Mutating a nanobody against an acyl carrier protein

The starting design was a 125-residue nanobody (VHH) modelled against the acyl carrier protein of Candidatus Borkfalkia ceftriaxoniphila. All structures and outcomes here were computed, and none has been checked by experiment. Residues are numbered sequentially along each chain, not by an antibody scheme.

Target: MEAENTVRNIVWQNCNGGEMPELDTELKDLNLDSLSFIAVIVGLEEAFGFEFKDEELNVYGYRTVRDLLSRVQKSREDITCII

Starting binder: QVQLVESGGGVVQPGRSLRLSCAASGSIDSIAKMGWYRQAPGKQRELVASILIRGGRINYADSVKGRFTISRDNSKNTMYLQMNSLKPEDTAVYYCYAIVLRYEDDYFEGAGRYWGQGTQVTVSS

Structure prediction before any mutation:
């Protein structure tokens, strides 16, 4: 719940205005250019304390906002496995 | 392609200052983010400071806030890290890095991280 809202807010801050995106909103419908997409990625890294792999820095690897949330949630599981 | 070259490292006493430089060359107009990481022996690499090119948002690690300042020159080819009030725990190899956009046939293809060779900073009495 908190992570969901954080991800939605980060995406929203890097869009051309409008309403806060829903989880099922497709990223292509948000008109994110390449720099805005990287700003989203960096925002997620900073907020959740992990780094995306280089191959994950591609907008076409994510269809919806939910896909970004799922990737963030996977990083939290990976940290648990390390411990 | 981007090449990053660090300079300005050295050995200093606690409480002193150093200024690190990172010169960028190549496809510099495709840089989306620049920053500094450091790695001490036996420790994981950690973010020190970064600048997001769109909007200029700066981020610092908590351990360096108030002591370190990241900046860029007017040409945007060189980034600096001013390190004041240095402590022994700041001893590390400091790496400049950049996130660089990749394009194929004028379409955004993704991004990659590019790293400098590193410059040693040692804070010791």
């Amino acid at each position: 719940m908190e992570a969901e809202n954080t991800v939605r807010n980060i995406v929203w801050q890097n869009c051309n205005g409008g309403e806060m995106p829903e989880l099922d909103t497709e990223l292509k419908d948000l008109n994110l250019d390449s720099l805005s997409f990287i700003a989203v990625i960096v925002g997620l890294e900073e907020a959740f304390g992990f780094e995306f792999k280089d191959e994950e820095l591609n907008v076409y690897g994510y269809r919806t906002v939910r896909d970004l949330l799922s990737r963030v949630q996977k990083s939290r599981e990976d940290i648990t496995c390390i411990i | 392609q981007v090449q990053l070259v660090e300079s300005g490292g050295g050995v200093v006493q606690p409480g002193r200052s150093l200024r690190l430089s990172c010169a960028a060359s190549g496809s510099i107009d495709s840089i989306a983010k620049m920053g500094w990481y450091r790695q001490a022996p036996g420790k994981q690499r950690e973010l020190v400071a970064s600048i997001l090119i769109r909007g200029g948002r700066i981020n610092y690690a908590d351990s360096v806030k108030g002591r370190f300042t990241i900046s860029r020159d007017n040409s945007k080819n060189t980034m600096y890290l001013q390190m004041n009030s240095l402590k022994p725990e700041d001893t590390a190899v400091y790496y400049c890095y950049a996130i660089v956009l990749r394009y194929e046939d004028d379409y955004f293809e993704g991004a990659g991280r590019y790293w400098g060779q590193g410059t040693q900073v040692t804070v010791s009495s």

The binder lay along the target's helix running from S34 to E46. Binder A32, K33, L52, I99 and L101 covered its nonpolar face, made of target L35, I38, A39 and V42. CDR3 also reached across to target L57, N58 and V59. Around these contacts, binder arginines paired with the target's acidic residues: R54 with D33, R57 with E46, R113 with E45 and D54, and framework R45 with E51. This design served as the first lead, and each mutation was made on the current lead and compared with it.

Trial 1. The prediction for R54L, in CDR2, came down to two words: far worse. R54 had formed a salt bridge with target D33, hydrogen-bonded to S36 and rested against L35. The variant could not be placed reliably on the target. Leucine might preserve a nonpolar contact but offers neither charge nor a side-chain hydrogen-bond donor, so the polar interactions at this end of the helix probably mattered.

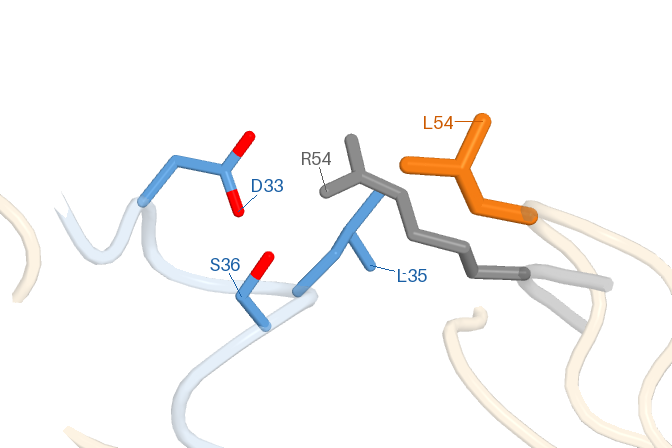
R54L beside target D33, L35 and S36, with the old side chain gray, the new one orange and target residues blue. Each close-up shows one of several predicted models, with close polar atoms joined by dashes; the text follows the consensus of the predictions, so the two can differ.

Trial 2. R113Q, in CDR3, was judged likely to be highly detrimental to binding relative to the current lead. R113 had bridged target E45 and D54, hydrogen-bonded to the backbone of F52, and made a further hydrogen bond to D54 through its own backbone. No dependable pose emerged with glutamine. Being shorter and uncharged, it presumably could not hold this cluster of carboxylates as arginine had.

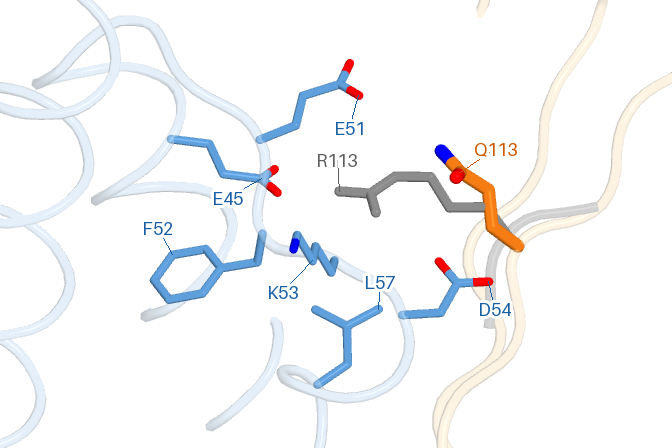
R113Q laid onto the earlier design's pose, with target E45, E51, F52, K53, D54 and L57.

Trial 3. Once L52F was introduced in CDR2, the predicted interaction weakened. L52 had nestled against target A39 and V42, whereas the variant's placement was uncertain. Both side chains are hydrophobic, which suggested a problem of shape: a broad, rigid ring may fit this part of the helix less well than leucine.

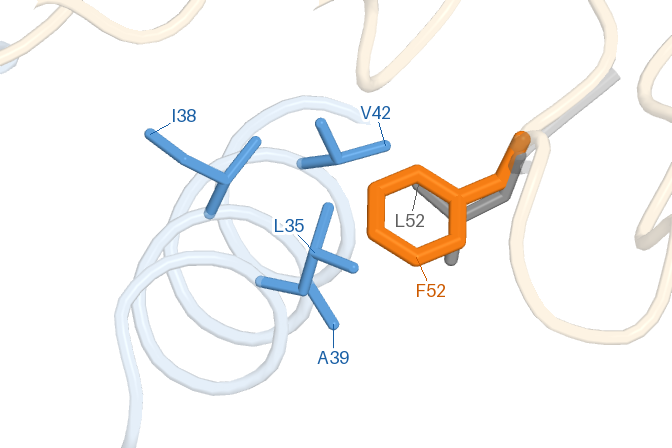
L52F with target L35, I38, A39 and V42.

Trial 4. The A111D variant was predicted to engage the target far less strongly than the current lead. A111, in CDR3, had lain against target L57 and shared a backbone-to-backbone hydrogen bond with it. With aspartate, the complex had no trustworthy arrangement. A carboxylate pressed against leucine would shed water without gaining a partner, a plausible penalty on an already acidic target.

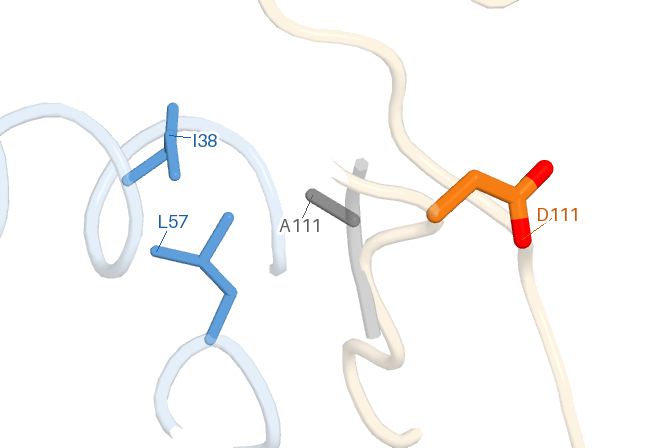
A111D with target I38 and L57.

Trial 5. R57Y, in CDR2, was worth a look because it sharply impaired predicted binding. Binder R57 had formed a salt bridge with target E46, and the variant found no well-defined position. Tyrosine can donate a hydrogen bond but cannot balance a glutamate's charge, so the ion pair was probably what this position needed.

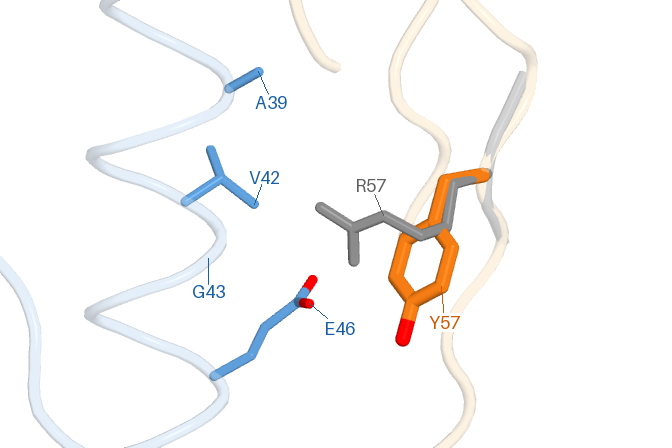
R57Y laid onto the earlier design's pose, with target A39, V42, G43 and E46.

Trial 6. Modelling suggested that F108L, in CDR3, cost the binder much of its affinity. The ring of F108 had contacted target S34, F37 and V59, spanning two stretches of the target chain. The variant's pose was unresolved. Leucine kept the hydrophobic character but likely lacked the reach and flat surface to cover this patch. The current lead was still the starting design.

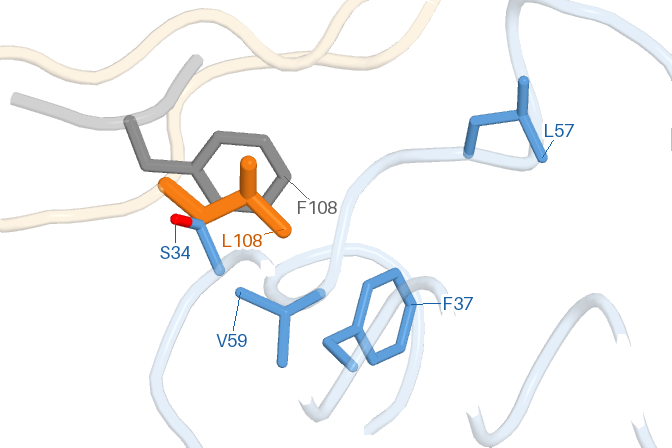
F108L laid onto the earlier design's pose, with target S34, F37, L57 and V59.

Trial 7. In a word, the forecast for E109V, in CDR3, was better. E109 had hydrogen-bonded to target N58 through its backbone, leaving its charge without a target partner. V109 instead made a backbone-to-backbone hydrogen bond with target V59 and leaned against Y60, although binder Y37 lost its close fit against target E51. Trading an unpaired negative charge for a compact hydrophobic group probably helped the loop settle here. E109V was carried forward.

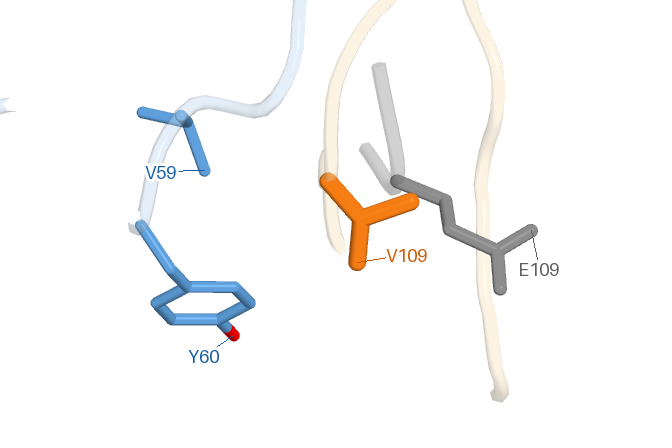
E109V with target V59 and Y60.

Trial 8. N59H, in CDR2, was expected to be about neutral for binding relative to the current lead. Binder N59 had rested against target E46, and histidine did the same without adding a hydrogen bond or salt bridge. Either polar side chain seemed adequate, and N59 stayed.

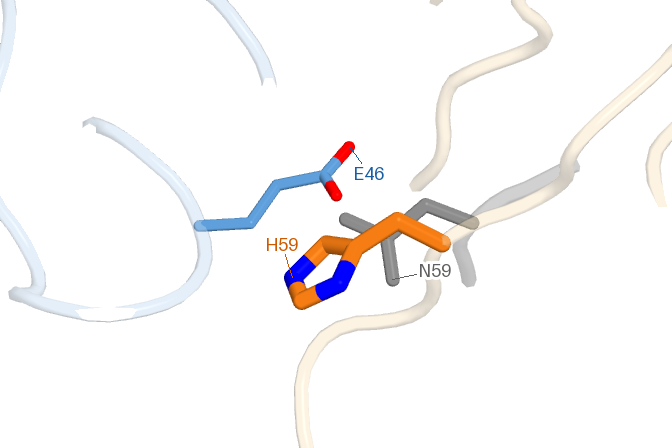
N59H with target E46.

Trial 9. With G110W introduced in CDR3, the modelled interaction became much weaker. G110 had only grazed target L57, N58 and V59, and the tryptophan variant had no reliable placement. Such light contact need not mean spare room. Glycine sat between two binder residues that hydrogen-bonded to the target's backbone, and its small size or flexibility may have allowed that close approach.

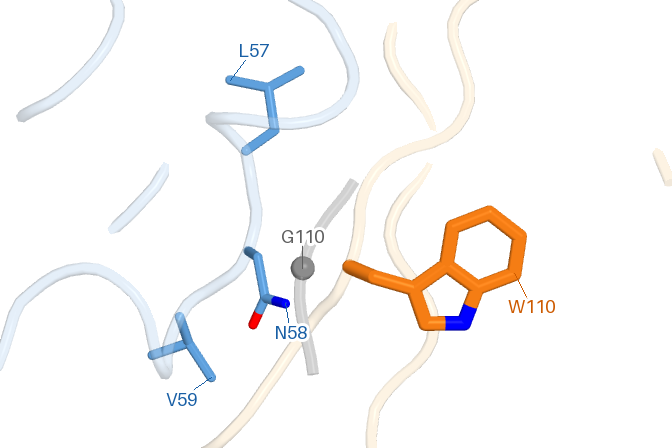
G110W laid onto the earlier design's pose, with target L57, N58 and V59.

Trial 10. The Y103F variant was computed to engage the target about as strongly as the current lead. Y103, in CDR3, had hydrogen-bonded to target S34, while phenylalanine, lacking the hydroxyl, merely brushed it. The bond apparently added little, perhaps because water could satisfy the serine equally well. The mutation was not kept.

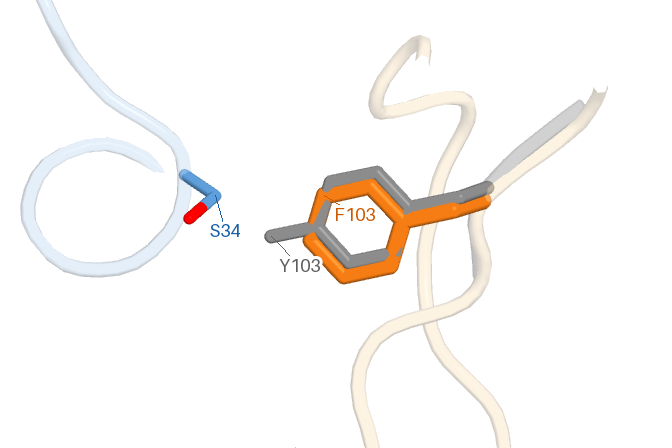
Y103F with target S34.

Trial 11. Y107E, in CDR3, merited a look because it hardly moved predicted binding. Y107 had made no consistent target contact, and glutamate only skimmed target Y60. This position seemed peripheral enough to accept a negative charge, unlike binder position 111. The lead kept Y107.

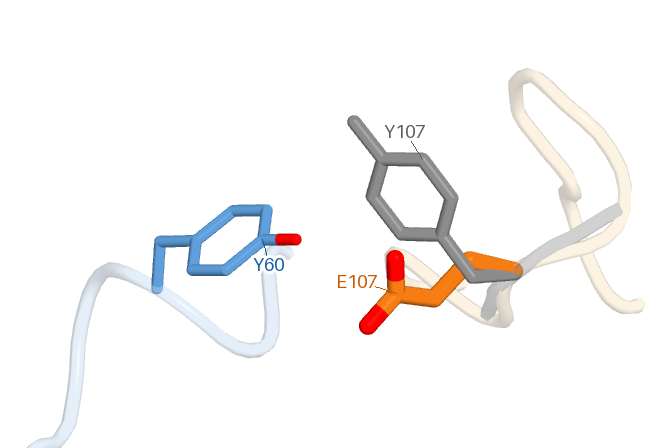
Y107E with target Y60.

Trial 12. Modelling indicated that the binder gained affinity upon I99Y, in CDR3. I99 had contacted target I38, whereas Y99 lay against V42 and E45 and hydrogen-bonded to E45. Tyrosine appeared to suit this boundary, offering a ring to the nonpolar surface and a hydroxyl to the carboxylate. The gain came despite the loss of close contact between binder A111 and target L57, and between binder R113 and target D54. The current lead became E109V/I99Y.

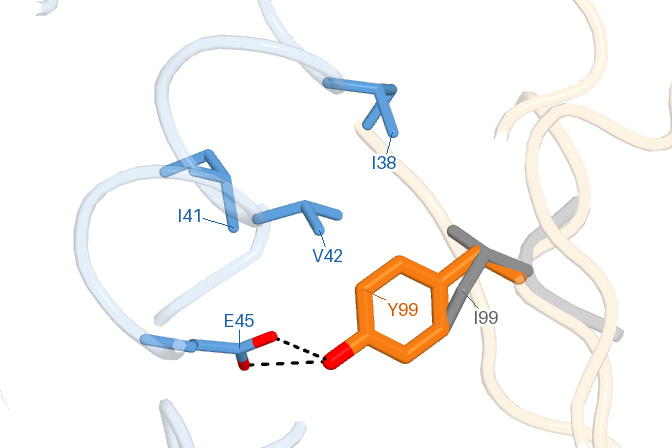
I99Y with target I38, I41, V42 and E45.

Trial 13. Y103F, tried again on the new lead, could be summed up as neutral in the prediction. The hydrogen bond to target S34 again gave way to a glancing contact. The repeat supported the view that this hydroxyl was dispensable, and the lead was unchanged.

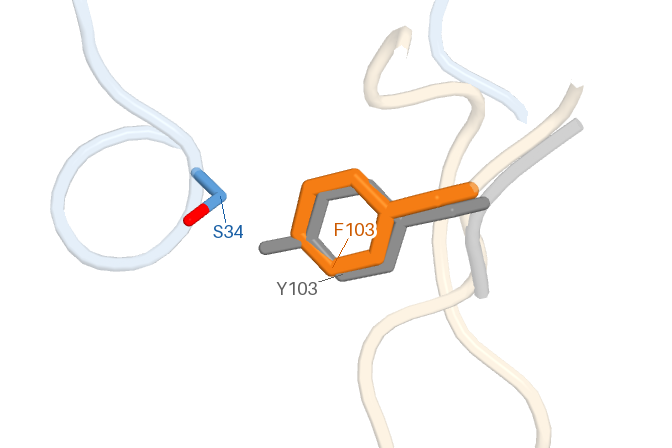
Y103F with target S34.

Trial 14. K33H, in CDR1, was predicted to benefit binding relative to the current lead. In that lead, K33 had contacted target V42 and formed a salt bridge with E45. Histidine kept only the V42 contact, and binder Y103 also lost its hydrogen bond to target S34. These contacts did not explain the gain. One possibility was that binder Y99 and R113 already served E45, leaving lysine redundant. The current lead became E109V/I99Y/K33H.

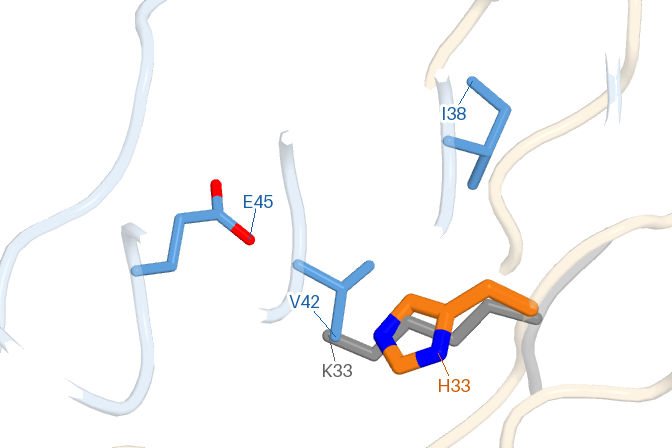
K33H with target I38, V42 and E45.

Trial 15. Once Y99I restored the original CDR3 residue, the computed interaction weakened greatly. Isoleucine returned to target I38, giving up the contacts with V42 and E45. Binder V109 lost its hold on target V59 and Y60 and reverted to a backbone hydrogen bond with N58, while binder R113 lost a salt bridge it had acquired with target E51. Binder Y103 and A111 regained their contacts with target S34 and L57, respectively, without making up the loss. Y99 thus seemed to support the seating of much of CDR3, and it was retained.

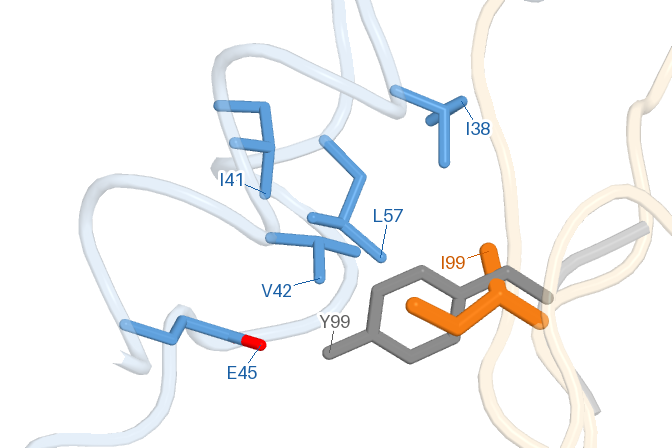
Y99I with target I38, I41, V42, E45 and L57.

Trial 16. The G110W variant, remade on the current lead, was predicted to engage the target far less strongly. This time a pose was available, with tryptophan against target N58 where glycine had lightly touched L57, N58 and V59. Binder S50 gained a hydrogen bond to target E46, and binder Y103 settled against target S34 and hydrogen-bonded to it. The added contacts did not account for the loss, but both trials of this mutation were consistent with a loop that tolerates bulk poorly at 110. Glycine stayed.

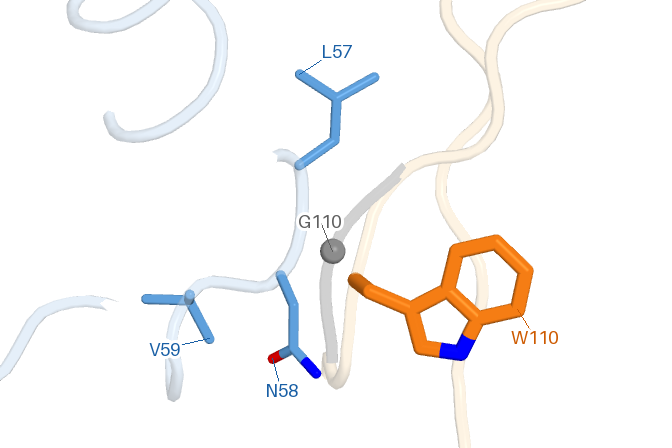
G110W with target L57, N58 and V59.

The best design overall was E109V/I99Y/K33H. It was predicted to bind far better than the starting design, and its interface was modelled with confidence.

Final binder: QVQLVESGGGVVQPGRSLRLSCAASGSIDSIAHMGWYRQAPGKQRELVASILIRGGRINYADSVKGRFTISRDNSKNTMYLQMNSLKPEDTAVYYCYAYVLRYEDDYFVGAGRYWGQGTQVTVSS

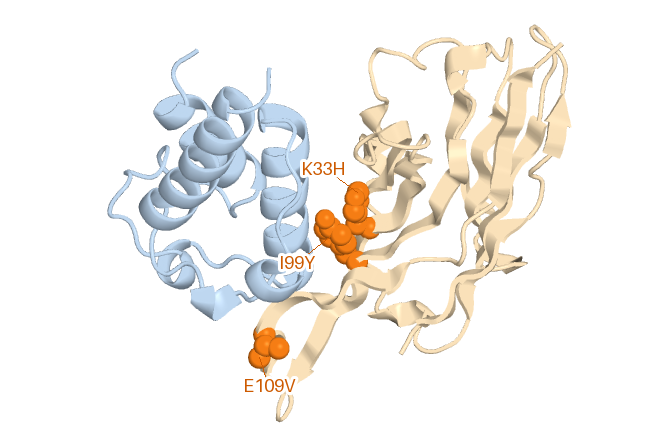
The whole final complex, with the target pale blue, the binder pale orange and side chains that differ from the start shown as orange spheres.

For this target, the predictions favored a closely fitted nonpolar center ringed by arginines. Binder R54 belonged at target D33, R57 at E46, and R113 among E45, E51 and D54; the neutral replacement tried at each was predicted to be very costly. On the target's helix, the preferred binder residues were leucine at 52 against A39 and V42, an aromatic ring at 108 against S34 and F37, tyrosine at 99 spanning V42 and E45, and histidine over lysine at 33. Binder A32, L101, Y37 and R45 also contacted the target but were never varied.

Along target L57 to Y60, the predictions favored small, uncharged binder residues that let the backbones pair: valine at 109, glycine at 110 and alanine at 111. Binder positions 59, 103 and 107 tolerated the substitutions tried. The changes to avoid, by these predictions, were removing the three tested arginines, enlarging 52 or 110, shrinking the rings at 99 or 108, and placing an acidic side chain at 109 or 111.